User: The target is bacterial acylneuraminate cytidylyltransferase: MRVVAIIQARMGSTRLPGKVLMPLSGVPVLEHVVQRVRACATVNEVVVATSNDVTDDVLADWCNRHEVEVFRGSLTDVLDRYYHCAERYSADAIVRITADCPAVDPLVIDGVVSAFLADSFDLFYLGGEFPDGLDCAVFSKEALSRAWREATLPSEREHVGPYITNHPEIFKIGQLIKFHGLSHHRWTLDEPRDLSFLQVIFSRLNASGTHIFHSEEVLQLLQREPEILNINGGIVRNEGLLKSVAADGEMG

The starting nanobody, numbered sequentially along its chain, is: QVQLVESGGGLVQAGDSLRLSCAASGLTSSSYDMGWFRQAPGREREFVASINWGGNSDYGTDSVKGRFAISRDNAKNTMYLQMNSLKPEDTAVYYCAAWNSGNPAVAKFYWGQGTQVTVSS

The two are predicted to dock like this:
């Protein structure tokens, strides 16, 4: 079974323009994500999926210069971009990763992929009360293909997996529960305060830029220095999802 | 089976206050987010307010920020929307929603039936 990790990435960001190429401990955010996903034992190929829009030419150029596989597709129809990328790279299973997660944990990804491969799942994901920024979902090619053909809701097209979770009678779905009580943590990069938080984390755990720290090390640091959480505390998770779900009612 | 039941809607005068409640049952996971959406006749459905399991809230538009306050009581599995200084443009069907937060790629939304709020001038 060929497992392809697809890292969706765009330069566009309302709150932090160009965020995926901003340096974090001297290394671009996207490079951290690529390096960390490449550290997975369960992933056969890593591909950056960006848009055909000219504003993303710089991402494609960066990928080419750094010998990172890049696919270019739809700007707004993210499910279409994932489907066609999966076709191009002959994926049997697709791991969805977003480029705004520079602290993504390869051990967590391997745990989710291993559980997906243990049976005939259509979707397996990190569930429960985990830090925002550890997000991981694994799709069968068959389920992704069906979602691509049949999904009509804006949230389904934008976020890739909701068609599958909206139809549990058709699809075999599972989740890994690994974290408890950590939903208020933000390890993702969407706002300037998030960058400040991540700069502290990376300076403490990866000053050289060559070490792959894991979520347990981050949690130990935050237990010792809980005030670090205040840097980006109180920001609500998944704002884009709520806007697209509001729009679903018009399509329905 | 998941059920969301809204209450507290009604007819009020401009400037009045209303408090909406949404009681949730059948949610078997440990945490979930909740929110309010509204739809006026002939208009698009819009996001009003959300609150995560930990009590952090967000609001959809500047027109409701400062006038509306969302809260939740996790022990009762109930969410509230306090609506102050109501205006005729707040007239809509208000829908309660709940979803398992964390990963948009796997989001599943549960919806209530809606409660009517009508604000006369």
């Amino acid at each position: 079974m060929r497992v392809v990790a697809i890292i969706q990435a765009r330069m566009g960001s309302t709150r932090l323009p160009g965020k995926v190429l901003m340096p974090l401990s001297g290394v671009p955010v996207l490079e951290h994500v690529v390096q960390r996903v490449r550290a997975c034992a369960t992933v056969n190929e890593v591909v950056v999926a960006t848009s055909n829009d000219v504003t993303d030419d710089v991402l494609a150029d960066w990928c080419n210069r750094h010998e990172v596989e890049v696919f270019r597709g739809s700007l707004t129809d993210v499910l279409d971009r994932y489907y066609h990328c999966a076709e191009r790279y002959s994926a049997d299973a697709i791991v969805r990763i977003t480029a705004d997660c520079p602290a993504v944990d390869p051990l967590v990804i391997d745990g989710v992929v291993s559980a997906f491969l243990a049976d005939s799942f259509d979707l397996f994901y990190l569930g429960g009360e985990f830090p925002d920024g550890l997000d991981c979902a694994v799709f069968s090619k068959e389920a992704l293909s069906r979602a691509w053909r049949e999904a009509t809701l804006p949230s389904e097209r934008e976020h890739v997996g909701p068609y599958i979770t909206n139809h549990p009678e058709i699809f075999k779905i599972g989740q890994l529960i690994k974290f408890h009580g950590l939903s208020h943590h933000r390890w993702t990069l969407d706002e300037p305060r998030d960058l400040s938080f991540l700069q502290v984390i990376f300076s403490r755990l990866n000053a050289s830029g060559t070490h792959i720290f894991h979520s347990e090390e981050v949690l130990q640091l935050l237990q010792r220095e809980p005030e670090i959480l205040n840097i980006n505390g109180g920001i609500v998770r998944n704002e884009g999802l709520l806007k697209s779900v509001a729009a679903d009612g018009e399509m329905g | 089976q998941v059920q969301l039941v809204e209450s507290g809607g009604g007819l009020v005068q401009a400037g009045d206050s209303l408090r909406l409640s949404c009681a949730a049952s059948g949610l078997t996971s440990s945490s979930y987010d909740m929110g309010w959406f509204r739809q006026a006749p002939g208009r698009e459905r819009e996001f009003v307010a959300s609150i995560n399991w930990g009590g952090n809230s967000d609001y959809g538009t500047d027109s409701v920020k400062g006038r509306f306050a969302i809260s939740r009581d996790n022990a009762k599995n109930t969410m509230y929307l306090q609506m102050n200084s109501l205006k005729p443009e707040d007239t809509a069907v208000y829908y309660c929603a709940a979803w398992n937060s964390g990963n948009p790629a796997v989001a599943k939304f549960y919806w209530g039936q809606g409660t009517q709020v009508t604000v006369s001038s």

All structures and outcomes here are computed predictions, not measurements.

What does G102T+F109V, in the binder's CDR3, do in the first trial?

Advisor: Computed binding goes down sharply. Originally, binder G102 lightly brushes target F130, D135, R237 and N238, while binder F109 rests against the hydrophobic target residues L241, L242 and V245. The mutant has no reliable pose. Valine may be too short to cover that patch, or threonine may crowd the loop, but their effects cannot be separated.

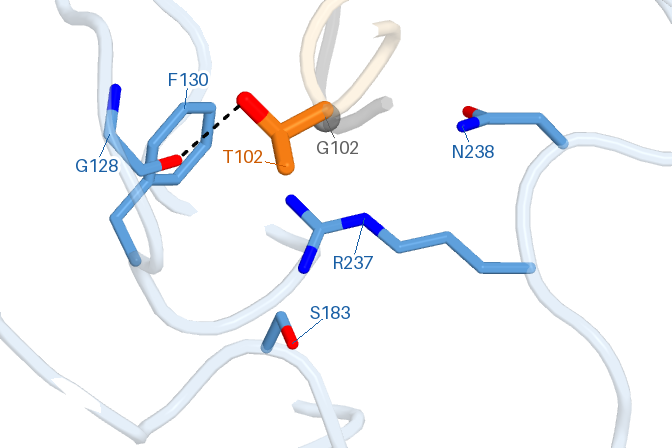
G102T near target F130, R237 and N238, with the old side chain in gray, the new in orange and target residues in blue. Only one of the repeated predictions is pictured each time, with dashes for its possible hydrogen bonds; the text goes by what most predictions agree on, which may be fewer bonds.

User: What about S57G in CDR2?

Advisor: Computed binding is essentially unchanged. Serine and glycine both only graze target V236, so the hydroxyl seems to contribute little. The starting design remains the best so far.

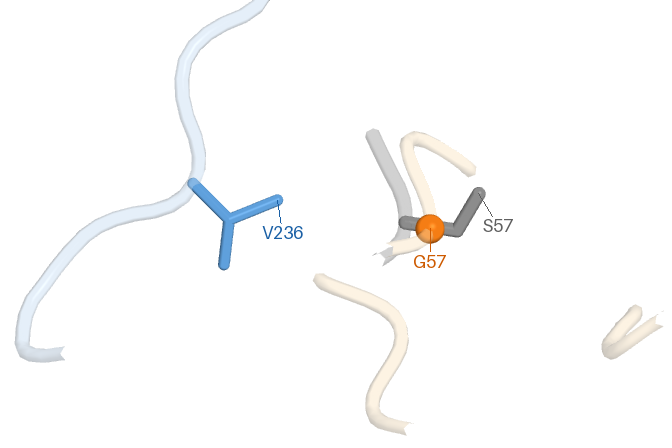
S57G beside target V236.

User: How does G102E+A105E in CDR3 fare?

Advisor: Computed binding goes down, and the pair is dropped. Binder A105 originally sits against target R96 and shares a backbone hydrogen bond with target G161. Two long, charged side chains may fit poorly where glycine and alanine were, but the mutant's placement is too uncertain to tell.

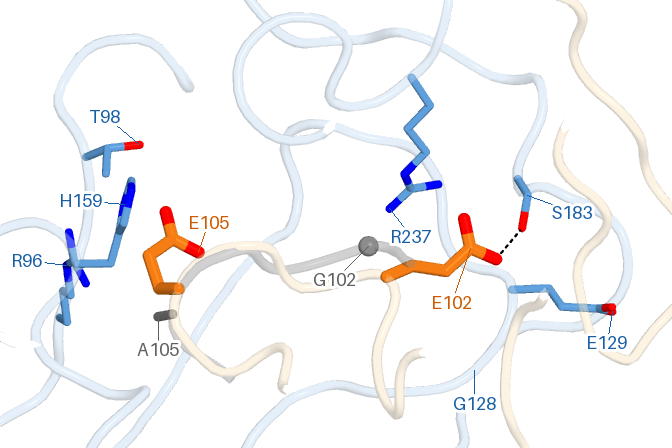
G102E+A105E with target residues including R96, H159, S183 and R237.

User: And D58V in CDR2?

Advisor: Computed binding stays about level. Binder D58 touches target V236 and lies near the like charge of target E239. Valine keeps the contact and removes the charge without a clear gain, suggesting that the repulsion costs little. D58 stays.

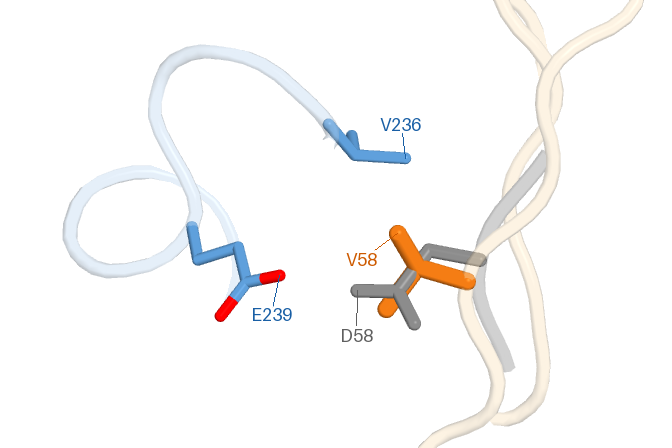
D58V next to target V236 and E239.

User: What happens with W99L+V106P in CDR3?

Advisor: Computed binding goes far down, so neither is kept. Binder W99 originally covers target L242, and binder V106 nestles against target L123, Y125 and T165. Leucine offers less surface, while proline restricts the backbone and removes its amide hydrogen. Either could disturb the fit, though there is no dependable mutant pose to show how.

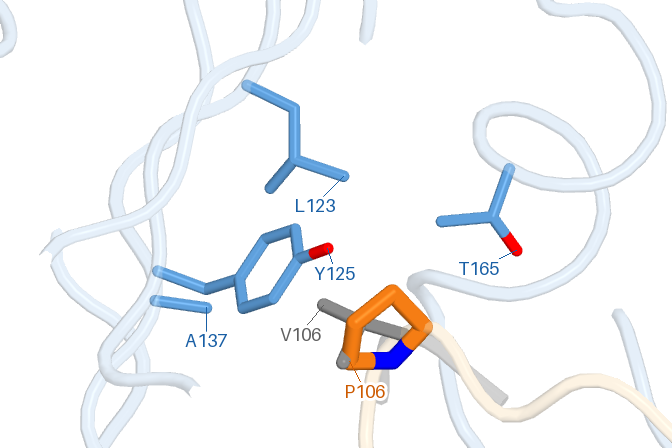
V106P among target L123, Y125, A137 and T165.

User: What does N52D+G54F in CDR2 do?

Advisor: Computed binding goes up, making this the best design so far. Neither original residue has a stable contact with the target. Now binder F54 lies against target H184, binder D52 grazes target V236, and the unchanged binder N56 meets target G234. The aromatic ring plausibly helps by covering unused surface, although the trial does not isolate it. Both mutations carry forward.

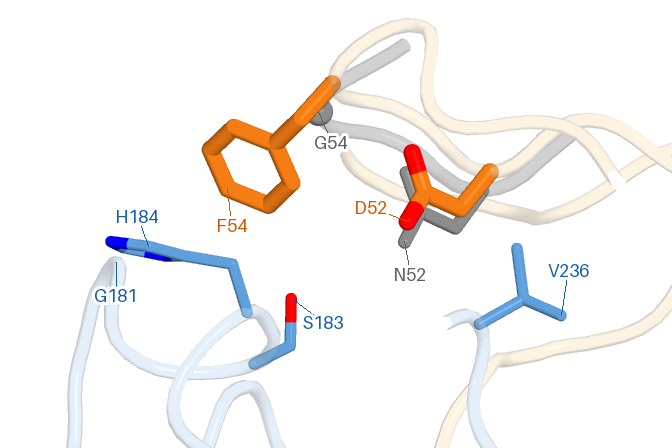
N52D+G54F with target G181, S183, H184 and V236.

User: On that design, what about N103S+K108P in CDR3?

Advisor: Computed binding goes down, and both are discarded. Binder N103 rests on target D135, whereas serine touches target Y125 and hydrogen bonds to the backbone of target L126. Proline loses binder K108's faint contacts with target T165 and N166.

The neighbors shift too: binder G102 switches its backbone hydrogen bond from target N238 to R237, and binder P104 and A105 lose their packing against target H159 and R96, respectively. The loop seems less well seated, through either mutation or both.

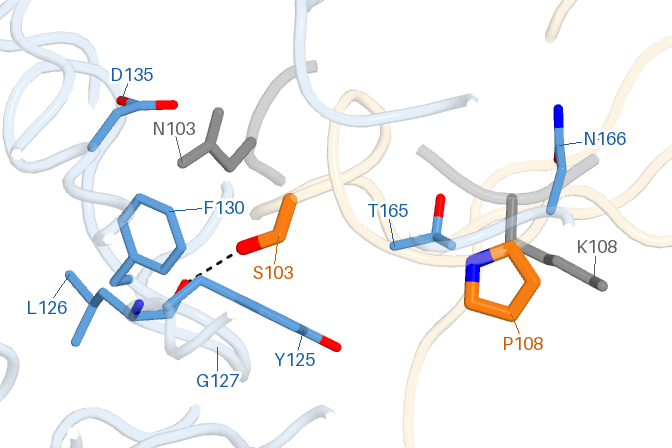
N103S+K108P with target residues including Y125, L126, D135, T165 and N166.

User: And N103D alone?

Advisor: With aspartate, computed binding goes up. Binder D103 keeps the contact with target D135 and adds a salt bridge to target R96. Aspartate is nearly the same shape as asparagine, so it probably adds charge without upsetting the fit, and attraction to R96 appears to outweigh repulsion from D135. N103D joins N52D+G54F in the best design so far.

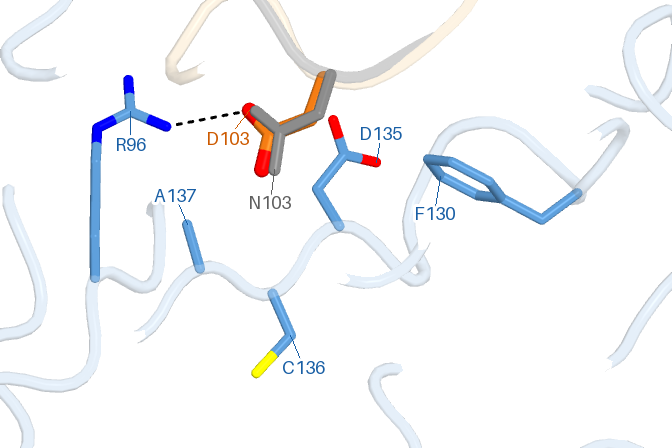
N103D near target R96, F130, D135, C136 and A137.

User: What does D103F do at the same position?

Advisor: Computed binding goes down. The ring spreads across target Y125, F130, D135, C136 and A137, and binder S101 and G102 gain backbone hydrogen bonds to target R237. However, the salt bridge to target R96 disappears, and the broader contact apparently cannot replace it. D103 stays.

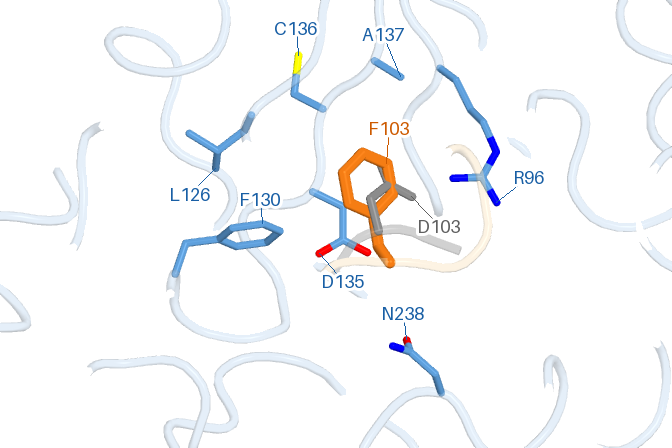
D103F with target residues including R96, F130, D135 and A137.

User: How about A107M, further along CDR3?

Advisor: This sends computed binding down, so alanine stays. Both residues make a backbone hydrogen bond to target T165 and touch target L241. Methionine also reaches target N238, and binder F37 gains contact with target L242. These contacts do not explain the decline, though a long, flexible side chain may be costly to accommodate.

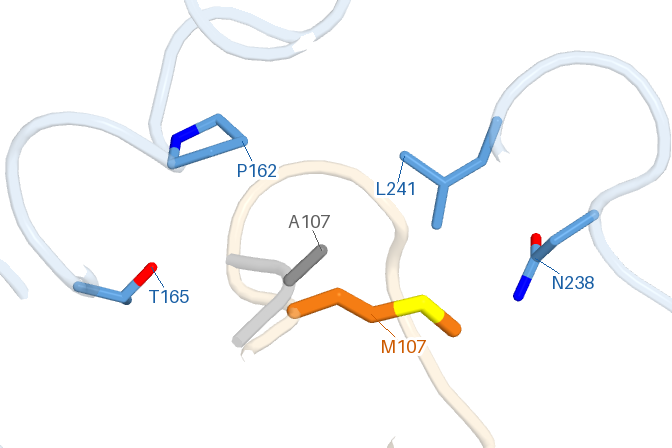
A107M among target P162, T165, N238 and L241.

User: What comes of S31G in CDR1?

Advisor: Computed binding holds roughly steady. Binder S31 hydrogen bonds to target E129 in the starting model, but only skims it in the best design so far. Glycine does likewise, so there seems little to lose. The mutation is not adopted.

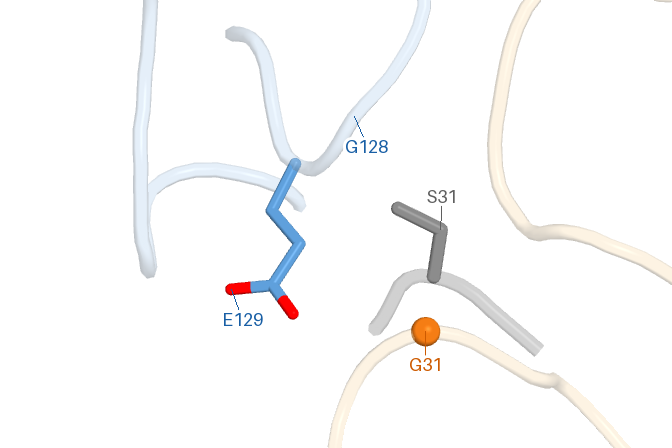
S31G beside target G128 and E129.

User: What about P104F in CDR3?

Advisor: Computed binding goes down steeply. Phenylalanine meets the same target residues as proline, H159, N238 and L241, so the contact partners alone give no explanation. Proline's compact ring may fit better or hold the loop in a useful shape.

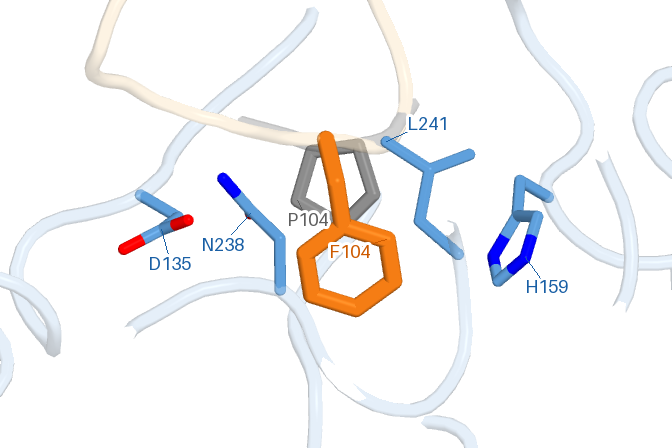
P104F with target D135, H159, N238 and L241.

User: And P104W?

Advisor: Again computed binding goes far down. Tryptophan keeps those partners and even adds a hydrogen bond to target N238. Both large aromatics fare badly, which suggests that proline's size or rigidity matters more than an extra bond. Binder P104 stays.

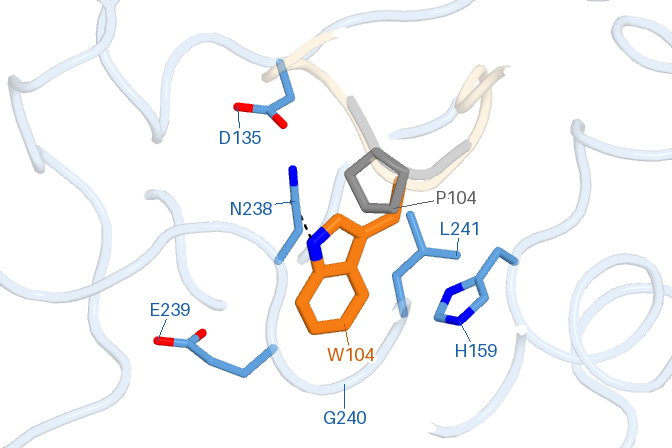
P104W with target residues including H159, N238 and L241.

User: What does G102E do by itself?

Advisor: Computed binding goes down, and glycine is retained. Glutamate lies against target F130, S183 and R237, but binder G102's backbone hydrogen bond to target N238 is lost. Glycine can adopt backbone angles that other residues disfavor, which may be what allows that bond.

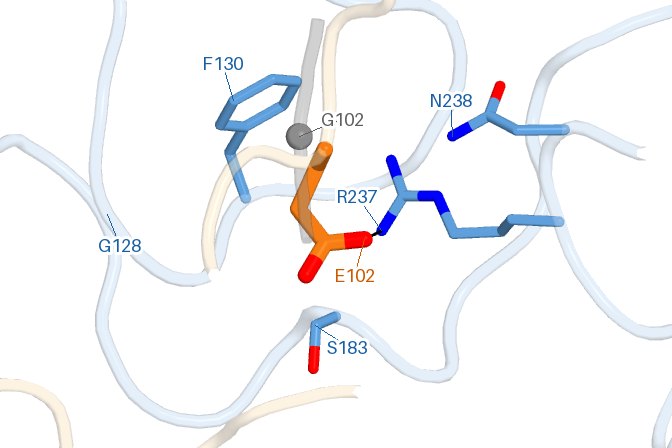
G102E near target G128, F130, S183, R237 and N238.

User: How does S31Q+S50H, in CDR1 and CDR2, turn out?

Advisor: Computed binding goes up. Binder S31 and S50 make only glancing contact with target E129 and L242, respectively. The longer Q31 settles against target E129 and G181 and hydrogen bonds to target S183, while H50 spans target V236 and L242. Binder D52 also closes in on V236, although binder R45 loses contact with target G249.

Both larger side chains seem to fill space that serine leaves open, but their shares of the gain are unknown. Both enter the best design so far.

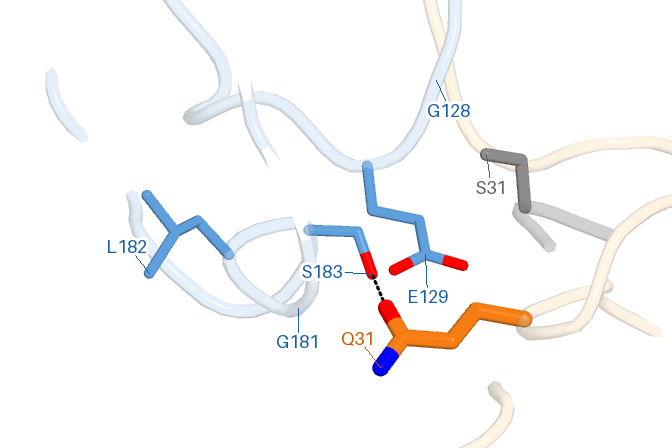
S31Q with target G128, E129, G181, L182 and S183.

User: What does D103V in CDR3 do to that design?

Advisor: Computed binding goes down by a large margin. Valine touches target F130 and D135 but cannot form the salt bridge with target R96, and binder A107 loses its backbone hydrogen bond to target T165. Asparagine, phenylalanine and valine all trail aspartate here, pointing to the value of its negative charge. D103 is kept.

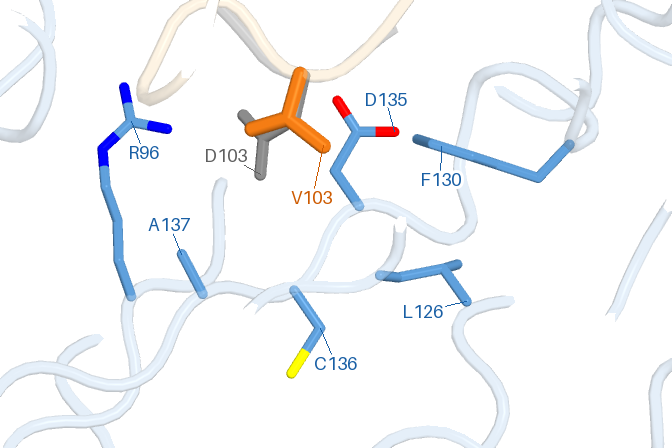
D103V with target residues including R96, F130 and D135.

User: And A105T+A107H in the same loop?

Advisor: Computed binding goes down heavily, so both alanines stay. Binder T105 touches target H159, giving up alanine's contact with target R96 and its backbone bond to target G161. Binder H107 only brushes target Y125 and T165, losing the hydrogen bond to T165 and the contact with target L241.

Nearby, binder D103 trades its target R96 salt bridge and D135 contact for target F130, and binder P104 leaves target H159. The added bulk probably displaces the loop, though either mutation could be responsible.

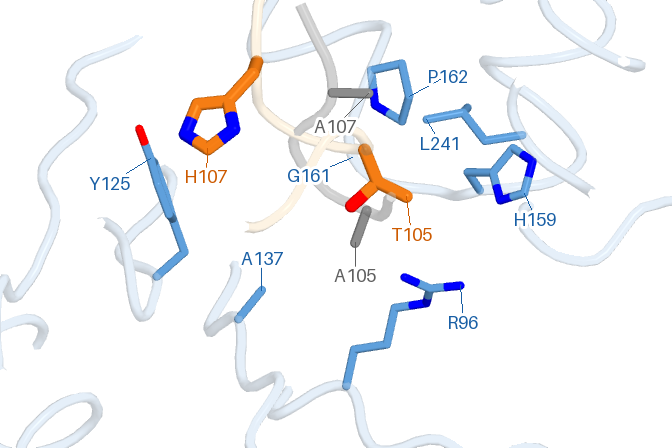
A105T+A107H with target residues including R96, Y125, H159, G161 and L241.

User: Which design is best overall?

Advisor: It carries S31Q+S50H+N52D+G54F+N103D. Its computed binding is far above that of the start, and its interface is confidently predicted.

Its sequence is: QVQLVESGGGLVQAGDSLRLSCAASGLTSSQYDMGWFRQAPGREREFVAHIDWFGNSDYGTDSVKGRFAISRDNAKNTMYLQMNSLKPEDTAVYYCAAWNSGDPAVAKFYWGQGTQVTVSS

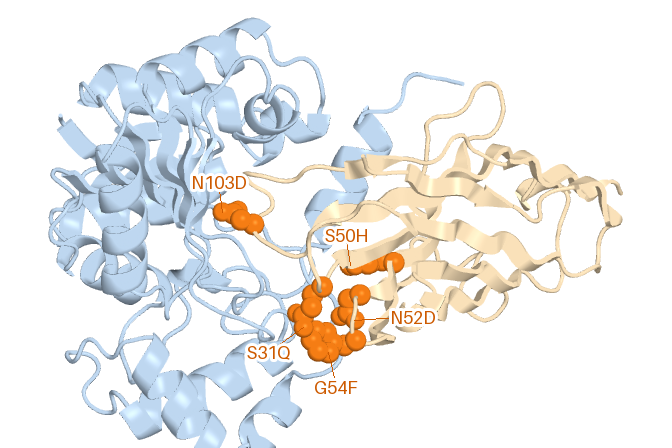
The whole final complex, with the target in pale blue, the binder in pale orange and side chains that differ from the start as orange spheres.

User: What does this target want from a binder?

Advisor: The predictions favor a compact, closely fitted CDR3. That means glycine at 102 for a backbone bond to target N238, aspartate at 103 to pair with target R96, and proline at 104 against target H159, N238 and L241. Alanines at 105 and 107 make backbone bonds to target G161 and T165.

Hydrophobic contacts surround this core. Binder V106 meets target L123 and Y125, while binder F37, F47, W99, F109 and W111 cover the target's helical face of L241, L242, V245 and A246. None of these binder residues is mutated alone, so their individual importance is inferred.

At the edges, the predictions favor side chains with more reach: binder Q31 toward target S183, binder H50 over target V236 and L242, and binder F54 against target H184, accompanied by binder D52. These gains come in pairs, while binder S57G and D58V make little difference.

The predictions disfavor adding bulk at binder positions 102, 104, 105 and 107, removing the charge at 103, and the paired mutations that shrink W99 or F109 or put new prolines into CDR3. Extra contacts in that loop often come with lower computed binding, so preserving its shape and salt bridge appears to matter more.